Fitting a nanobody to a partly hydrophobic helical surface

A helical surface that mixes exposed hydrophobic side chains with polar and charged ones poses a double problem. A binder must fit closely enough to displace water from the nonpolar groups, while leaving the polar groups either solvated or paired. Here that surface belonged to a PEP-utilising enzyme mobile domain-containing protein from Actinomycetota, and the binder was a nanobody of 122 residues.

Target sequence: MTTIGQGQVAFAGAVEGVVAHADDVQQVFGLMQRPDLDEVILLTESASATAVVPLLAKVRGVICRSGGMTSHLALVSREFGLPCIMGAELEPDEVLEGRRVRLAEDGTIALA

Starting nanobody: EVQLQASGGGFVQPGGSLRLSCAASGATFNMILMGWFRQAPGKEREFVSAIELRPPDTHYYADSVKGRFTISRDNSKNTVYLQMNSLRAEDTATYYCAWLMDSGPGDPKLYWGQGTQVTVSS

Predicted complex (target, then binder):
Amino acid sequence: MTTIGQGQVAFAGAVEGVVAHADDVQQVFGLMQRPDLDEVILLTESASATAVVPLLAKVRGVICRSGGMTSHLALVSREFGLPCIMGAELEPDEVLEGRRVRLAEDGTIALA
Amino acid sequence: EVQLQASGGGFVQPGGSLRLSCAASGATFNMILMGWFRQAPGKEREFVSAIELRPPDTHYYADSVKGRFTISRDNSKNTVYLQMNSLRAEDTATYYCAWLMDSGPGDPKLYWGQGTQVTVSS
């Protein structure tokens, strides 16, 4: 198990899942068609994007590379009880789409 | 229970215009997002445009249609429009609408309409 990043814990939970990017609206539509969303950990760049909110009801966890504890994404994640890491610093140029990762309660992100 | 009807397709010469409509019926709803997709024979379905159904109604466009297509909605109806101007042969496809709506707390679902054919040919 290889640590690839760390962020601020908006809602603590130890979970493992498959990364899917959600950075634009077409990815939201594509993800909504997936039958396996309960195994997905979202990776998004923007903490303020409202188009991703419907996915938060279905996914296993969320990693956001920007924003902080008062962002819209963090607030919604806490309301859903969804494990959420904000402001995540990930290894540069790591291609994560489709990779299995683990979120730790302390905000550590690792390859599973 | 939710039915989506896409209409407004047809034949048009290059440079012409068409306006597509997607009407939703049969649902009580909390509509979140509506999108237009298209599929040409032998190709995968591709994203065209989308609109968030909550103010400020943010609009999204694929790069290939920016500046030519405009998405909008009628506030008094469950209908979303796609105005397609400056049409090109490569816009030829079956166009589909999709609605993302919250059918209950924490239960968003994606619904697809029947396609409408757009053919751009000289």

All structures and changes in binding described here were computed rather than measured. Residues are numbered sequentially along each chain, not by an antibody scheme. Each variant carried one substitution in the current lead, the best design up to that point, which was initially the starting nanobody.

L33V shortened the binder's Leu33, a CDR1 residue that rested against target Val25 and Phe29. Predicted binding went down sharply. The variant could not be placed on the target with confidence, so its contacts were unknown, but valine may have been too short to span those side chains.

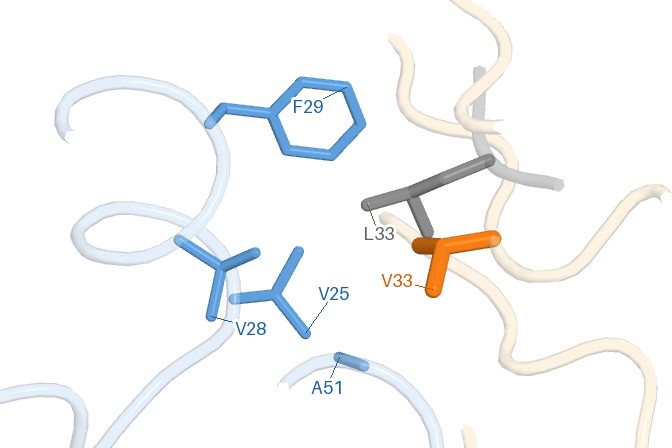
L33V beside target Val25, Val28, Phe29 and Ala51, with the old side chain gray, the new one orange and the target's residues blue. Throughout, dashed lines are the polar contacts of just the one model drawn; the text follows the consensus of the predictions, so the two can differ.

L100R put arginine in CDR3, where Leu100 touched target Met32 and Pro54. In the prediction, this variant seemed to bind far less strongly than the current lead. No reliable binding mode emerged. A long, charged side chain was probably costly to bury between nonpolar partners.

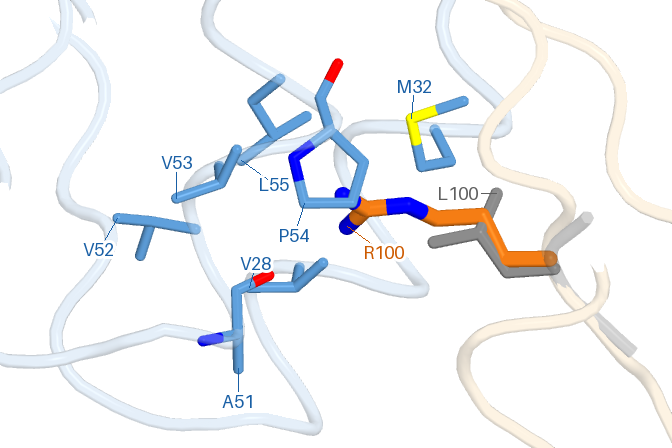
L100R, laid onto the earlier design's pose, near target Val28, Met32, Pro54 and Leu55.

R54I replaced the binder's Arg54, in CDR2, which had no lasting contact with the target. The substitution was expected to leave binding about as it was, and it was not kept. Isoleucine made no consistent contact either, which suggested that the position lay outside the interface.

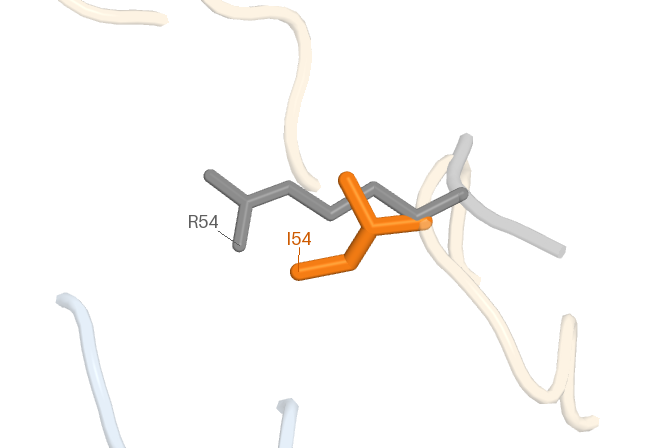
R54I, with no target residue near enough to be drawn.

P108L altered CDR3, where Pro108 lay against target Met32, Pro54, Ala57 and Lys58 and made a backbone hydrogen bond to that lysine. After the substitution, the binder showed a large loss in computed affinity relative to the current lead. Its placement became uncertain. Proline is compact and restricts its own backbone, so leucine may have both crowded the site and loosened the loop.

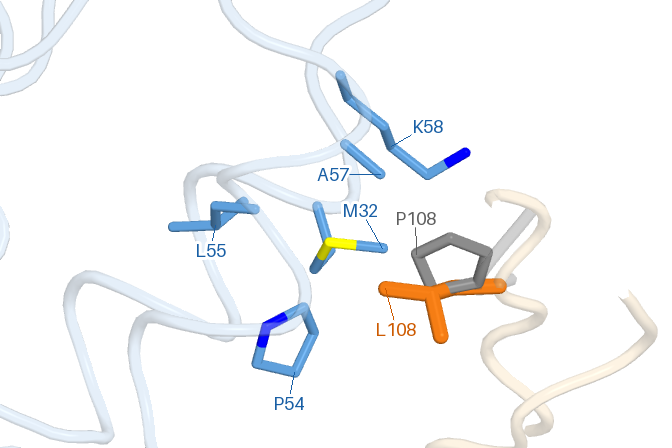
P108L with target Met32, Pro54, Ala57 and Lys58.

G106Y added an aromatic side chain at CDR3 Gly106, which only grazed target Ala57. Judged against the current lead, the variant's modelled hold was neither firmer nor looser, and glycine stayed. Tyr106 met target Ala57 and Phe80 and hydrogen bonded to the backbone of target Val53. The cost of desolvating and ordering tyrosine may have cancelled what these contacts offered.

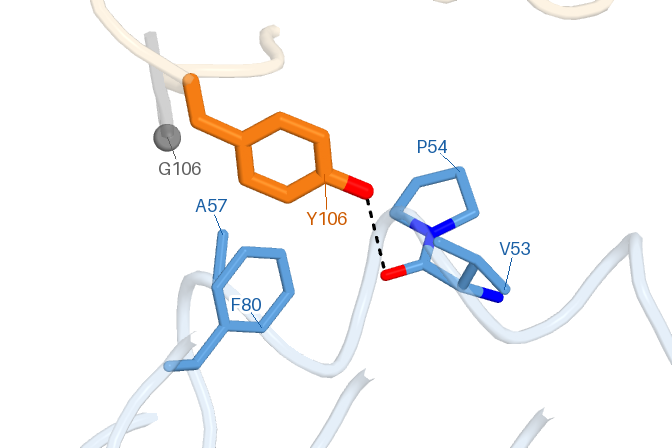
G106Y with target Val53, Pro54, Ala57 and Phe80.

G106R replaced the same glycine, at the edge of target Ala57, with arginine. Predicted binding went up, and this variant became the current lead. Arg106 lay against target Phe80 and hydrogen bonded to the backbone of target Glu79. Tyrosine had also reached Phe80 and a backbone group, so such contacts alone did not explain the gain. A positive charge near the acidic Glu79 may have helped, although no salt bridge was seen.

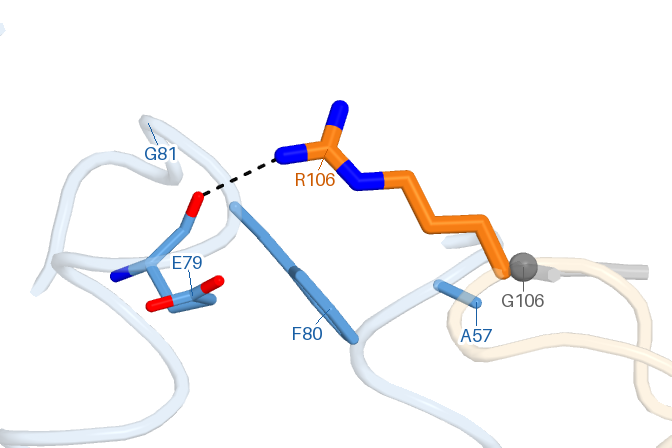
G106R with target Ala57, Glu79, Phe80 and Gly81.

P108S put serine in place of binder Pro108, which now touched target Pro54, Ala57 and Lys58. As modelled, the variant appeared to bind less strongly than the current lead. Ser108 touched Pro54 and made a backbone hydrogen bond to Lys58, but the packing against Ala57 and Lys58 was gone. Serine probably supplied too little of the ring's nonpolar surface and stiffness.

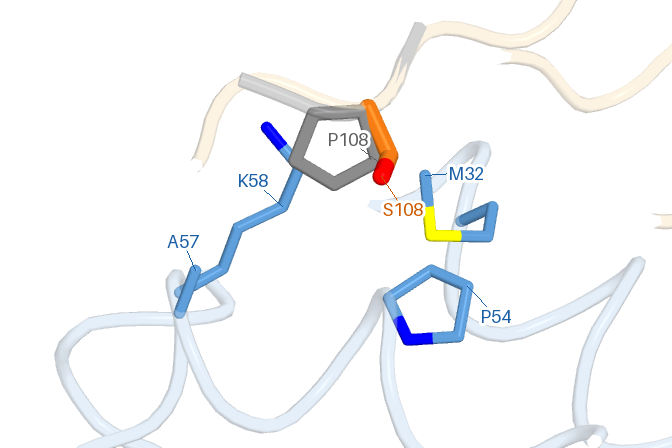
P108S with target Met32, Pro54, Ala57 and Lys58.

L110F enlarged CDR3 Leu110, which sat against target Phe29, Met32 and Gln33. This was expected to weaken binding greatly. No dependable structure of the complex resulted. Since both residues are hydrophobic, shape was the likely difficulty, with a broad, rigid ring unable to fit where leucine had.

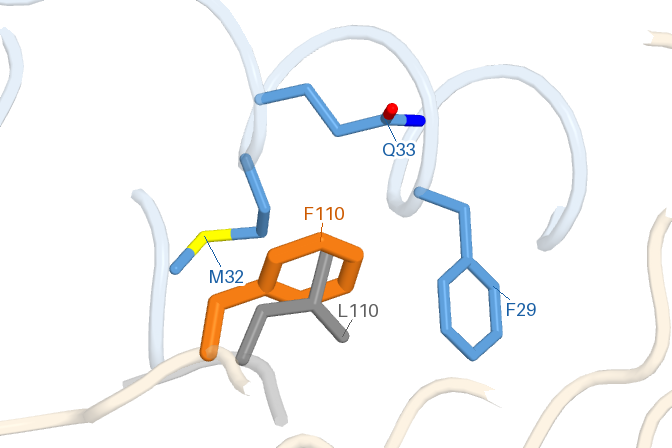
L110F with target Phe29, Met32 and Gln33.

L100Y placed tyrosine where binder Leu100 met target Met32 and Pro54. After this substitution, computed affinity fell far below that of the current lead. Yet Tyr100 kept both partners, reached target Val28 and hydrogen bonded to the backbone of target Leu55. The contacts did not account for the loss, though the bulky ring may have strained the surrounding fit.

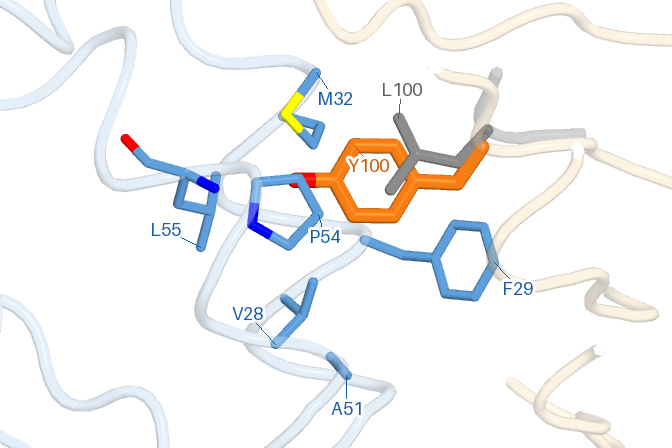
L100Y with target Val28, Met32, Pro54 and Leu55.

P108D introduced a carboxylate where binder Pro108 rested on target Pro54, Ala57 and Lys58. Compared with the current lead, the variant's predicted hold was much looser, and its position on the target was unresolved. Even with a lysine nearby, aspartate probably paid heavily for shedding water in a largely nonpolar spot, besides giving up the ring.

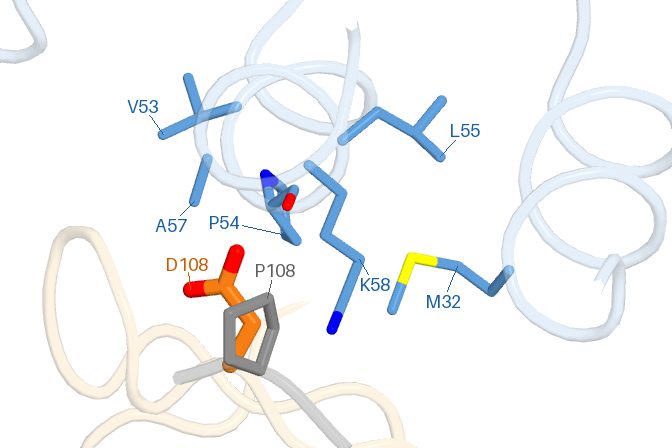
P108D with target Met32, Pro54, Ala57 and Lys58.

G35E gave an acidic side chain to Gly35, at the end of CDR1, which just brushed target Phe29. Computed binding dropped steeply, and no convincing bound arrangement was found. There was probably neither room for glutamate beside the aromatic ring nor a partner for its charge.

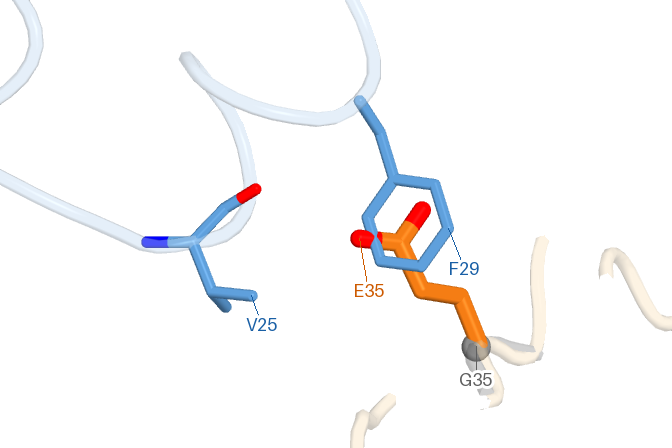
G35E, laid onto the earlier design's pose, near target Val25 and Phe29.

A98Y exchanged Ala98, at the base of CDR3 and in contact with target Phe29, for tyrosine. The prediction suggested far weaker binding than for the current lead. The new contacts could not be established, but tyrosine may have filled the space that Phe29 itself needed.

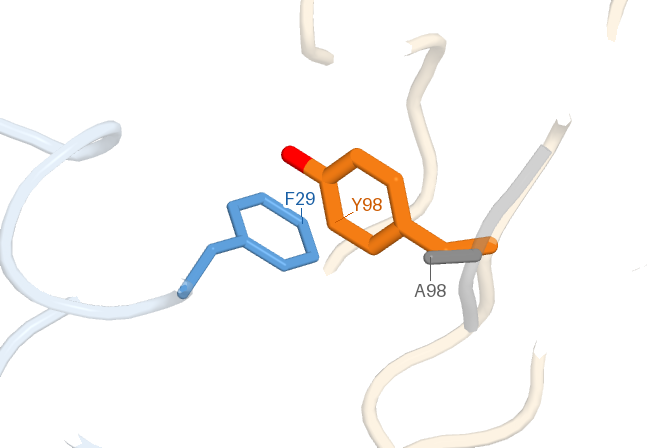
A98Y, laid onto the earlier design's pose, near target Phe29.

L100I swapped binder Leu100, still against target Met32 and Pro54, for its isomer. The substitution was expected to improve binding, and it joined G106R in the current lead. Ile100 retained both contacts and also reached target Phe29. Moving the branch nearer the backbone apparently refined the fit without the charge of arginine or the bulk of tyrosine.

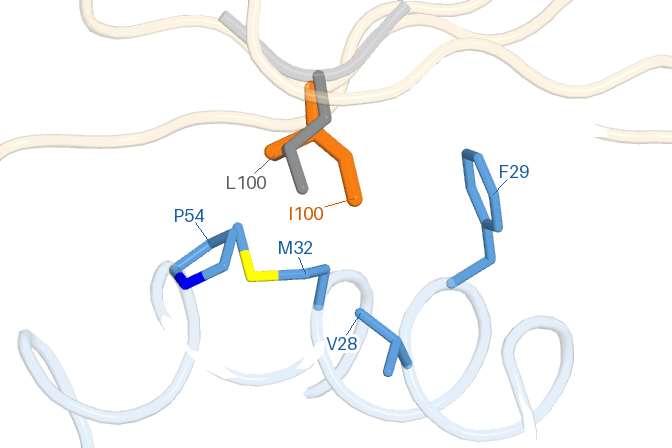
L100I with target Val28, Phe29, Met32 and Pro54.

P108V put valine at binder Pro108, which touched target Pro54, Ala57 and Lys58 and had a backbone hydrogen bond to Lys58. Afterwards, the binder showed a loss in predicted affinity relative to the current lead. Val108 kept that bond but packed only against Pro54, and the salt bridge from binder Asp107 to target Lys58 disappeared. Valine resembles proline in size and nonpolar character, so the ring's shape and backbone restraint were probably what mattered.

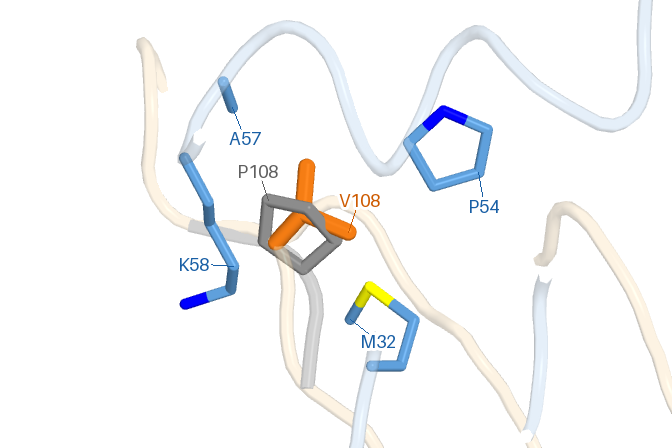
P108V with target Met32, Pro54, Ala57 and Lys58.

M34G removed the side chain of CDR1 Met34, which made only glancing contact with target Phe29. Set against the current lead, the modelled hold was essentially unchanged, and methionine was retained. Gly34 skimmed Phe29 in the same way, suggesting that the side chain contributed little to the interface.

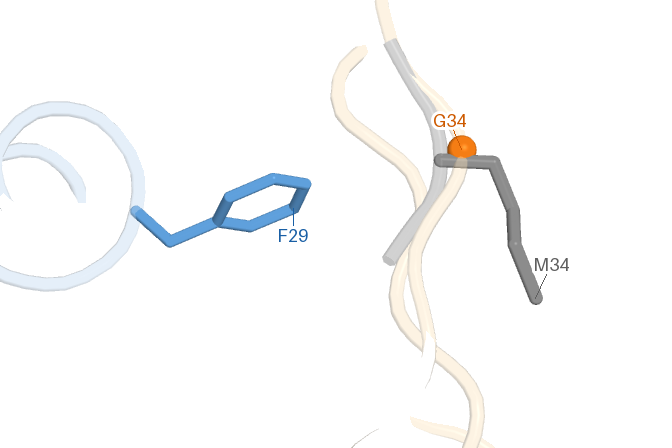
M34G with target Phe29.

M34A trimmed the same methionine, on the fringe of target Phe29, to a methyl group. Predicted binding stayed put, as did the current lead. Ala34 had the same marginal contact. This position usually points into a nanobody's core, so its apparent tolerance need not extend to folding stability.

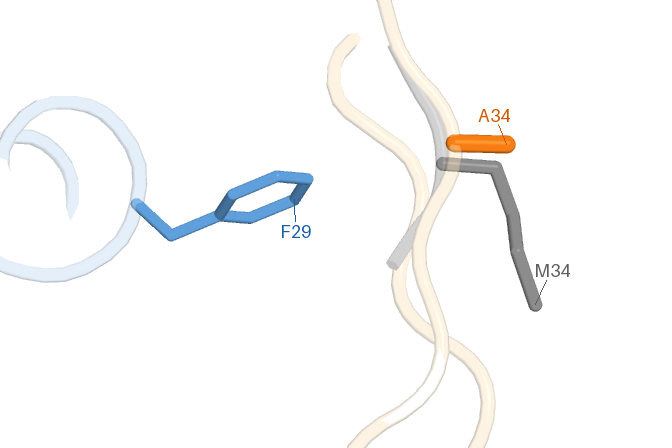
M34A with target Phe29.

A50K placed lysine at CDR2 Ala50, which lay against target Val25. By computation, the variant seemed to bind much less strongly than the current lead, and it had no well-defined placement. A long, charged chain probably could not be accommodated where a methyl group had met valine.

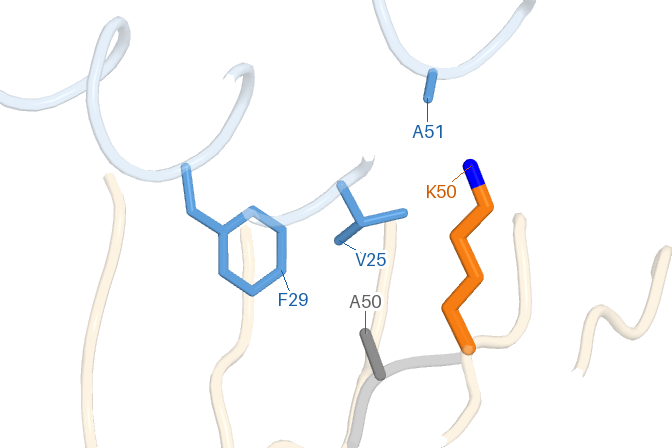
A50K with target Val25, Phe29 and Ala51.

D107Q removed the charge of CDR3 Asp107, which formed a salt bridge with target Lys58. It was expected to leave binding roughly as it stood, and it was not adopted. Gln107 made no persistent target contact. The bridge may have gained little over solvation by water, which also made its loss an unlikely explanation for the P108V result.

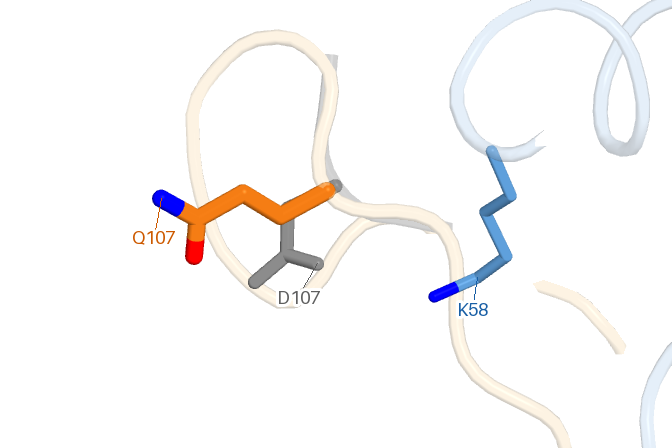
D107Q with target Lys58.

The best design overall carried G106R and L100I. It was predicted to bind far better than the starting nanobody, and its interface was modelled with confidence.

Final nanobody: EVQLQASGGGFVQPGGSLRLSCAASGATFNMILMGWFRQAPGKEREFVSAIELRPPDTHYYADSVKGRFTISRDNSKNTVYLQMNSLRAEDTATYYCAWIMDSGPRDPKLYWGQGTQVTVSS

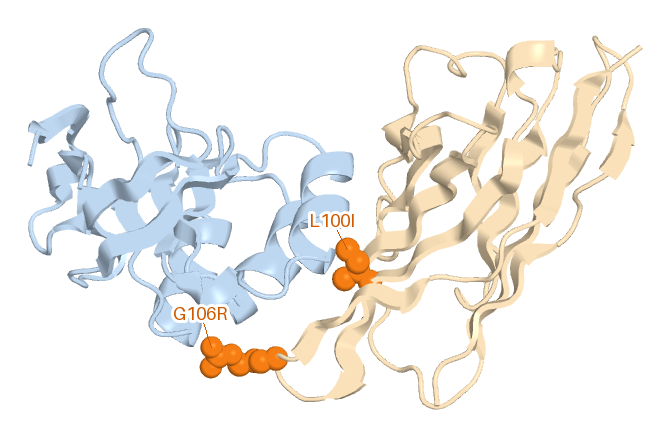
The whole final complex, with the target pale blue, the binder pale orange and the substituted Ile100 and Arg106 side chains as orange spheres.

The predictions favored a closely fitted nonpolar cover for target Val25, Phe29, Met32 and Pro54. On the binder, this meant leucine at 33 and 110, isoleucine at 100, proline at 108, and small residues at 35, 50 and 98. Arginine was favored at binder position 106, against target Phe80, although its hydrogen bond to target Glu79 was absent from the final complex. Binder Ile32, Phe37, Phe47, Tyr60 and Trp112 added packing, and binder Glu52 hydrogen bonded to target Thr50, but their importance went untested. Binder positions 34, 54 and 107 were indifferent to the substitutions tried. Above all, the predictions favored keeping charges out of the nonpolar contact, avoiding aromatic rings at 98, 100 and 110, and neither shortening Leu33 nor giving up the ring of Pro108.